# A nanobody interface on the THUMP domain of methyltransferase K/L

The target is the THUMP domain of ribosomal RNA large subunit methyltransferase K/L from Aeromonas salmonicida, and the binder is a 120-residue nanobody (VHH).

Target sequence: IGYKACLWSRFASRIVLVLSEFQMNDDLDLYLGAHTIPWEEHFSGTSTIAVDFTGTNPAIRNTQYGALKIKDAIVDRFTKRGHVRPDVDKKAPDIRIMAHLGKGKANITLDL

Starting nanobody sequence: QVQLVESGGGLVQPGGSLRLSCAASGFTFSRSLLTWVRQAPGKGPEWIAVITSSGQTFRTDSTKGRFTISRDNAKNTLYLQMTSLKPEDTALYYCAKGRYDEHGIEEEYRGPGTQVTVSS

The two are predicted to dock like this:
């Protein structure tokens, strides 16, 4: 799934890697969808991160809340697997994660 | 009192299939977050799959899509269908009831587990 979206993104103004797409009915689905991504295969816990969240629906009416849930899922995955957890740096992160909520689905991408 | 009892494990050859069951009682099964977890000797627990009260499922990449979680609310039973089994799947498999809150997902209760051994 991810590499197909990355190939198409090479013809746009920037390159992204699609990590996951899933049906999103509530904030638990968002947490689980993000938590099951193998983040530690994409970057080290010593990296800083920022999560950008766009789109809303009845379950996630606040984009800051959506971003927080994804950040929590990432941090929890690193911590529960015994890794150093990434810190947040909204201004100049090493790794930028993009999430988009539309048409009942969530799409989580890594901005390359 | 909460009870989770797994069954369906055993010895199976590589490439084989098993269906694990988890009989549940003592809580509202249909409203519960349910998981399968495995633990191999000398290793930490590994979440295999989770099913929400709405029926949505999420699973670990490590099983490469070979394992499918499902639930039957009428029978208060959770299932794990395992196919194309490999020696690395050898582990104690247990089901667990989870709780989701502002701190994430935590295991509330778990069963004693059922042993799955994949060997020639």
């Amino acid at each position: 799934i991810g590499y197909k979206a990355c190939l198409w993104s090479r013809f746009a103004s920037r390159i992204v890697l699609v990590l996951s797409e899933f049906q999103m009915n509530d904030d638990l689905d968002l947490y689980l969808g993000a938590h099951t991504i193998p983040w530690e295969e994409h970057f080290s816990g010593t990296s800083t991160i920022a999560v950008d969240f766009t789109g809303t629906n009845p379950a996630i009416r606040n984009t800051q809340y959506g971003a927080l849930k994804i950040k929590d899922a990432i941090v929890d995955r690193f911590t529960k697997r015994g890794h150093v957890r990434p810190d947040v740096d909204k201004k100049a992160p090493d790794i930028r994660i993009m999430a988009h909520l539309g048409k009942g689905k969530a799409n989580i991408t890594l901005d390359l | 009192q909460v009870q989770l009892v797994e069954s369906g494990g055993g010895l199976v050859q590589p490439g084989g299939s098993l269906r694990l069951s988890c009989a549940a009682s003592g809580f509202t099964f249909s409203r519960s977050l349910l998981t399968w977890v495995r633990q191999a000797p000398g290793k930490g627990p590994e979440w295999i799959a989770v099913i929400t009260s709405s029926g949505q499922t999420f699973r670990t990449d490590s099983t490469k899509g070979r394992f499918t979680i499902s639930r039957d609310n009428a029978k208060n039973t959770l299932y794990l269908q395992m196919t194309s089994l490999k020696p690395e799947d050898t582990a104690l498999y247990y089901c667990a009831k989870g709780r989701y809150d502002e701190h994430g997902i935590e295991e509330e209760y778990r069963g004693p587990g059922t042993q799955v051994t994949v060997s020639s």

Residues are numbered sequentially along each chain, not by an antibody scheme. The site centres on a target helix that presents the hydrophobic L28, Y31 and L32 beside the acidic D27 and D29, with F22 and Q23 on a neighbouring strand. In the starting model, the nanobody's CDR2 places V50 against target L32, T52 against L28, and F58 across F22, D29, L32 and G33, while Q56 hydrogen-bonds to D29 and the backbone of Q23. CDR3 meets the helix through Y100 and I105.

All structures and outcomes here are computed, with variants judged on their predicted interfaces rather than in an assay. Each variant is compared with the parent sequence, the best design up to that point.

## CDR3 and the edge of CDR2

The CDR3 substitution Y100V ranks far lower than the parent sequence. The tyrosine lies against target D27, L28 and Y31 and hydrogen-bonds to D27 and K69. With valine, the nanobody cannot be placed reliably on the target, so no new contacts can be described. A short, branched side chain probably cannot cover the surface that the ring spans. Y100 is retained.

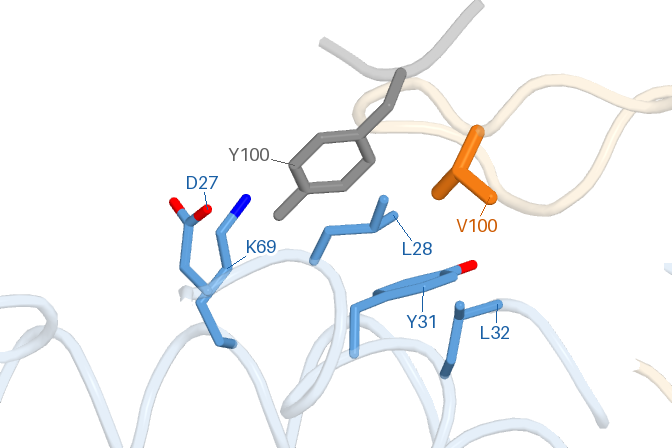
Nanobody Y100V near target D27, L28, Y31, L32 and K69, with the old side chain in gray, the new one in orange and target residues in blue. Throughout, dashed lines are the polar contacts of just the one model drawn; a bond that most other predictions lack is treated as absent in the text.

R59S, in CDR2, is predicted to be neutral. Arginine and serine alike only graze target T36, which suggests that this side chain contributes little. Contacts appear elsewhere, including hydrogen bonds from nanobody W47 to target H35 and from nanobody T60 to target R81, but bring no net advantage. The parent sequence is unchanged.

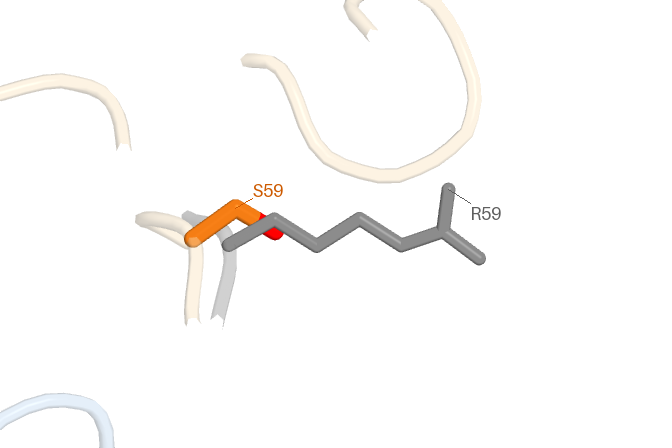
Nanobody R59S, with no target residue near enough to be drawn.

H103N, in CDR3, leaves the ranking about where it was. The histidine has no consistent partner on the target, and the asparagine makes only glancing contact with target D76. With little apparently lost or gained, the substitution is not adopted.

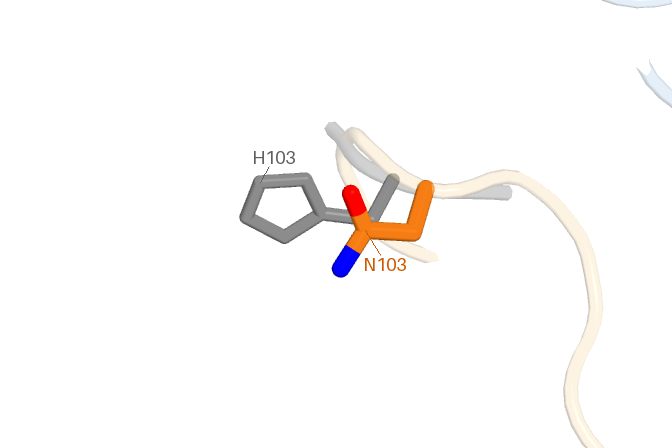
Nanobody H103N, shown without target residues because none lies close enough.

## CDR1 and CDR2 against the central helix

The CDR1 substitution L33F is favored by the calculation. Leucine scarcely reaches target L28 and L32, whereas phenylalanine rests against L28, and nanobody F58 gains contact with target T36. The larger ring plausibly fills space that leucine leaves open over the hydrophobic face of the helix. L33F enters the parent sequence.

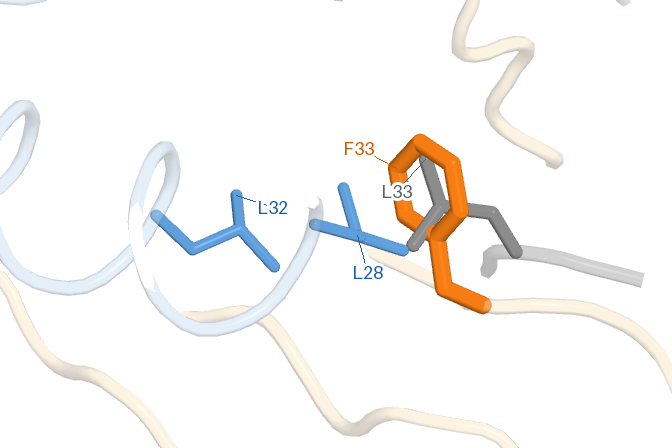
Nanobody L33F beside target L28 and L32.

With T52R, in CDR2, predicted binding is much stronger. In the parent sequence, the threonine only brushes target D29 and L32. Arginine forms salt bridges with target D26 and D29 and lies along L28 and L32. Its chemistry appears well matched to this boundary, since the aliphatic stem can cover the leucines while the charged tip reaches the carboxylates.

The wider interface also shifts. In the nanobody framework, the G44 backbone gains a hydrogen bond to target R81, and E46 forms a salt bridge with target R77 while approaching the like-charged E40. Some packing against target T36 and Q23 is lost. The benefit may therefore not be wholly local. T52R is carried forward.

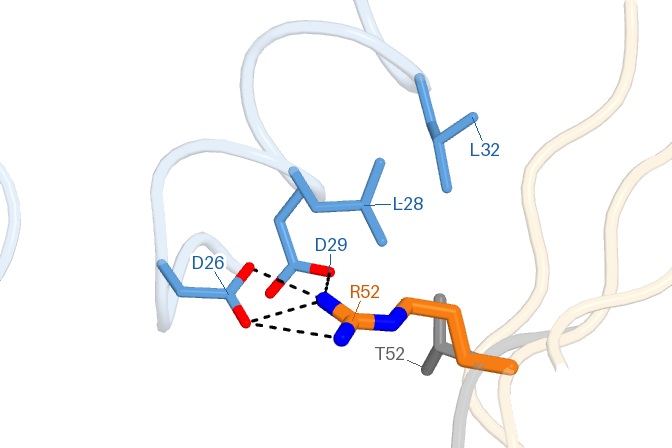
Nanobody T52R with target D26, L28, D29 and L32.

## CDR2 at the target strand

Q56K is predicted to be deleterious. The glutamine hydrogen-bonds to the backbone of target Q23, whereas lysine lies against target D29 and forms a salt bridge there. Nanobody E46 also loses its salt bridge with target R81. Because nanobody R52 already pairs with D29, another positive charge may be poor compensation for releasing the strand. The parent sequence keeps Q56.

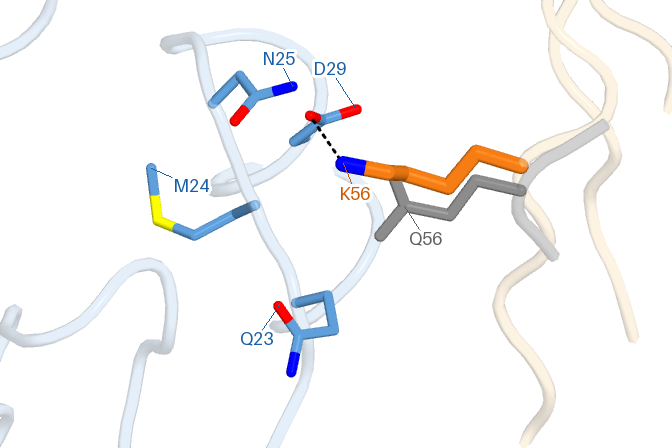
Nanobody Q56K near target Q23, M24, N25 and D29.

The Q56N variant ranks far below the parent sequence. Asparagine preserves the amide but is shorter by a methylene group, and it hydrogen-bonds to target D29 in place of the Q23 backbone. Insufficient reach is a reasonable inference. In addition, nanobody K43 approaches the like-charged target R81, and a backbone hydrogen bond between nanobody W47 and target R77 disappears, either of which may deepen the penalty. The variant is set aside.

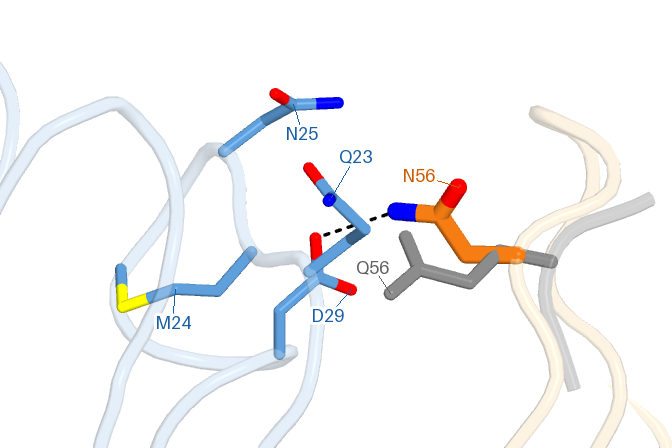
Nanobody Q56N near target Q23, M24, N25 and D29.

Predicted binding is weaker with Q56L. Leucine makes nonpolar contact with target Q23 and M24, but its side chain cannot hydrogen-bond to the backbone. Elsewhere, nanobody W47 gains contacts along the central helix, while framework hydrogen bonds to target R77 and R81 are lost. Occupying the space beside the strand seems insufficient without the polar bond, and glutamine stays.

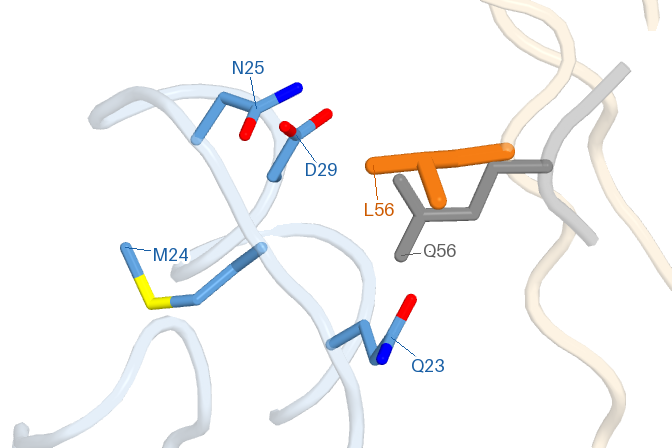
Nanobody Q56L alongside target Q23, M24, N25 and D29.

## Packing around target Y31 and L32

The calculation disfavors V50A, in CDR2. Valine sits against target L32, which alanine hardly reaches. Nanobody W47 gains contact with target L32 and T36, but nanobody E46 loses its salt bridge with target R81. Removing the valine's methyl groups probably leaves the hydrophobic centre less well filled, so V50 remains.

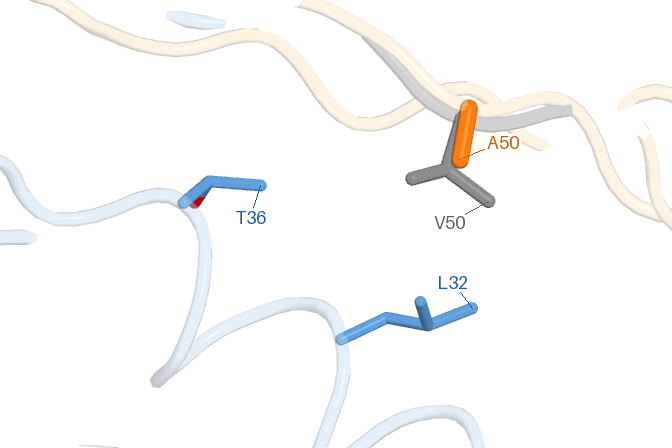
Nanobody V50A with target L32 and T36.

I105Y, in CDR3, ranks slightly higher than the parent sequence. Isoleucine contacts target L28 and Y31, whereas tyrosine keeps Y31 and exchanges L28 for K80. An aromatic ring can lie against both another ring and the aliphatic part of a lysine, which may account for the small gain. Nanobody F33 and W47 also pick up contact with target L32, and the backbone of nanobody P45 hydrogen-bonds to target R81. I105Y joins L33F and T52R in the parent sequence.

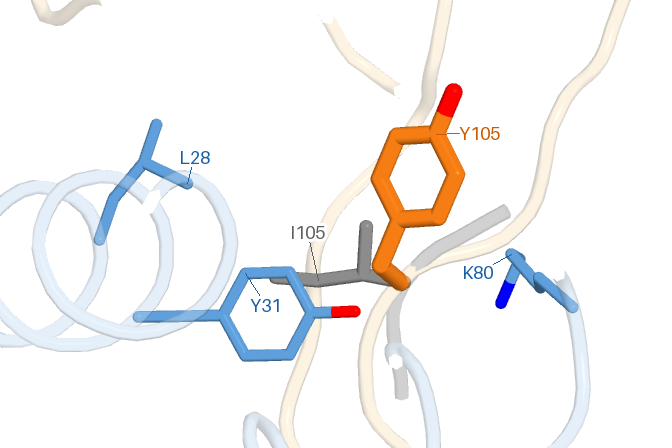
Nanobody I105Y with target L28, Y31 and K80.

## The polar flanks of the central helix

Q56H ranks about level with the parent sequence. Histidine maintains the hydrogen bond to the backbone of target Q23 and also rests against that residue, although nanobody G44 and P45 lose hydrogen bonds to target R81. A ring nitrogen can evidently stand in for the glutamine amide in the model, supporting the inference that the bond to the strand is what matters here. Without a clear gain, Q56 is kept.

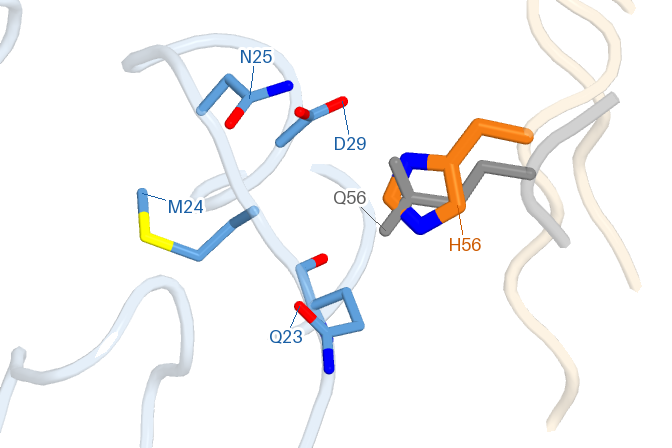
Nanobody Q56H near target Q23, M24, N25 and D29.

Y100K is predicted to be strongly deleterious. In this parent sequence, the tyrosine lies against target D27, L28 and Y31 without its initial hydrogen bonds. Lysine forms a salt bridge with D27 and still touches L28, but gives up Y31. Nanobody F33 also loses contact with target L32, and G44 loses its bonds to target R81. Together with Y100V, this suggests that the position needs broad aromatic packing, which a complementary charge does not replace. The tyrosine is retained.

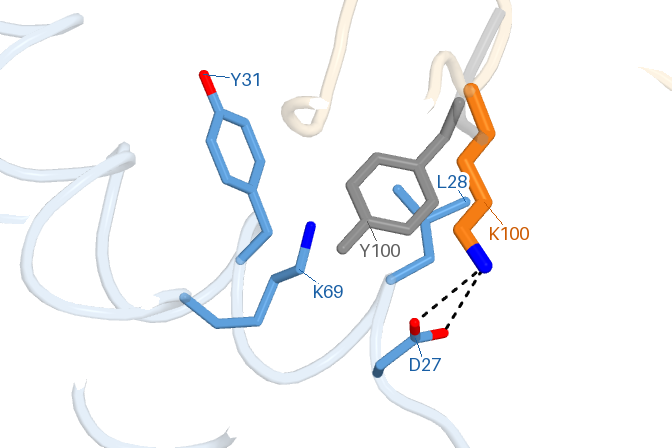
Nanobody Y100K among target D27, L28, Y31 and K69.

Q56K, now made in the parent sequence containing Y105, ranks far lower. Lysine again trades the bond to the target Q23 backbone for a salt bridge with D29, and the contacts of nanobody F33 with target L32 and of nanobody G44 with target R81 are lost. The local exchange is the same as before, so it does not by itself explain the larger penalty. The substitution is discarded.

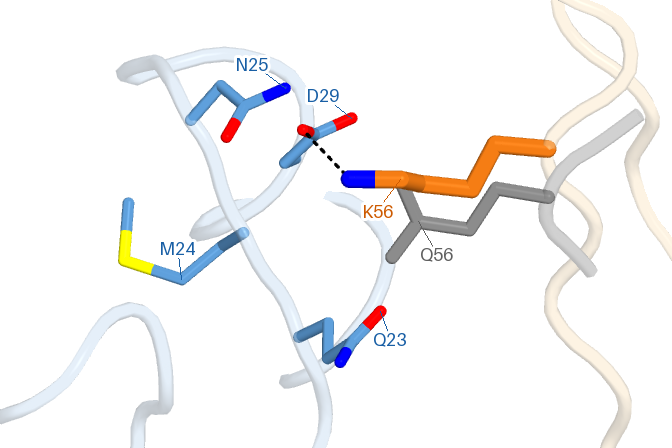
Nanobody Q56K with target Q23, M24, N25 and D29.

The calculation is essentially indifferent to R59N. Like arginine and serine, asparagine only skims target T36, consistent with a peripheral position. Small shifts elsewhere, including lost contact between nanobody S62 and target P38, have no evident net effect, and R59 stays.

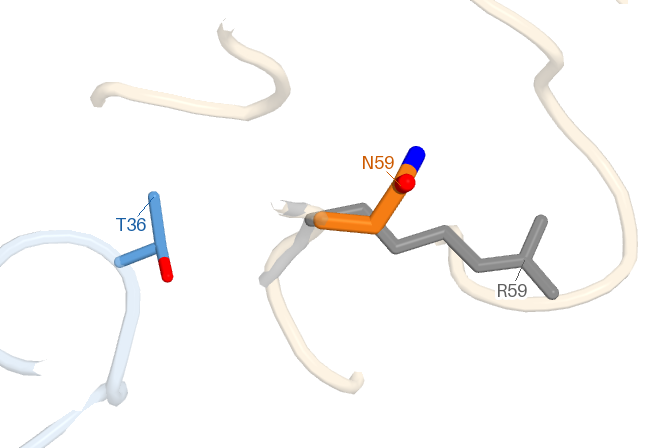
Nanobody R59N beside target T36.

## The assembled interface

The best design carries L33F, T52R and I105Y. It ranks far above the starting nanobody, and its interface is predicted with confidence.

Final nanobody sequence: QVQLVESGGGLVQPGGSLRLSCAASGFTFSRSFLTWVRQAPGKGPEWIAVIRSSGQTFRTDSTKGRFTISRDNAKNTLYLQMTSLKPEDTALYYCAKGRYDEHGYEEEYRGPGTQVTVSS

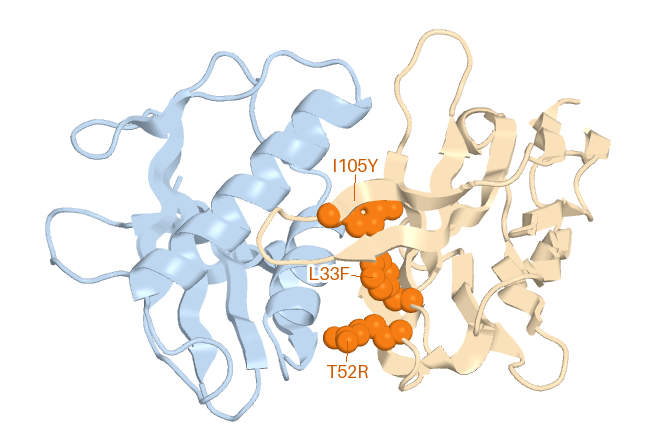
The whole final complex, with the target in pale blue, the nanobody in pale orange and the side chains that differ from the start as orange spheres.

The predictions favor a binder that covers target L28, Y31 and L32 with substantial nonpolar side chains. On this nanobody, that means phenylalanine at 33, valine rather than alanine at 50, tyrosine at 100 and, by a slight margin, tyrosine at 105. They strongly favor arginine at 52, where it both covers the leucines and pairs with target D26 and D29. Position 56 appears to need a side chain that can hydrogen-bond to the target Q23 backbone, as glutamine and histidine do. Nanobody F58 and framework residues 44 to 47 and 60 to 62 extend the modelled interface, although no substitution tests their importance, while positions 59 and 103 tolerate the changes tried.

The predictions disfavor shrinking the side chain at 50, removing the ring at 100, and placing lysine, asparagine or leucine at 56. Near the target's acidic residues, they favor positive charge where it adds to the packing, but not where it displaces an aromatic contact or the hydrogen bond to the strand.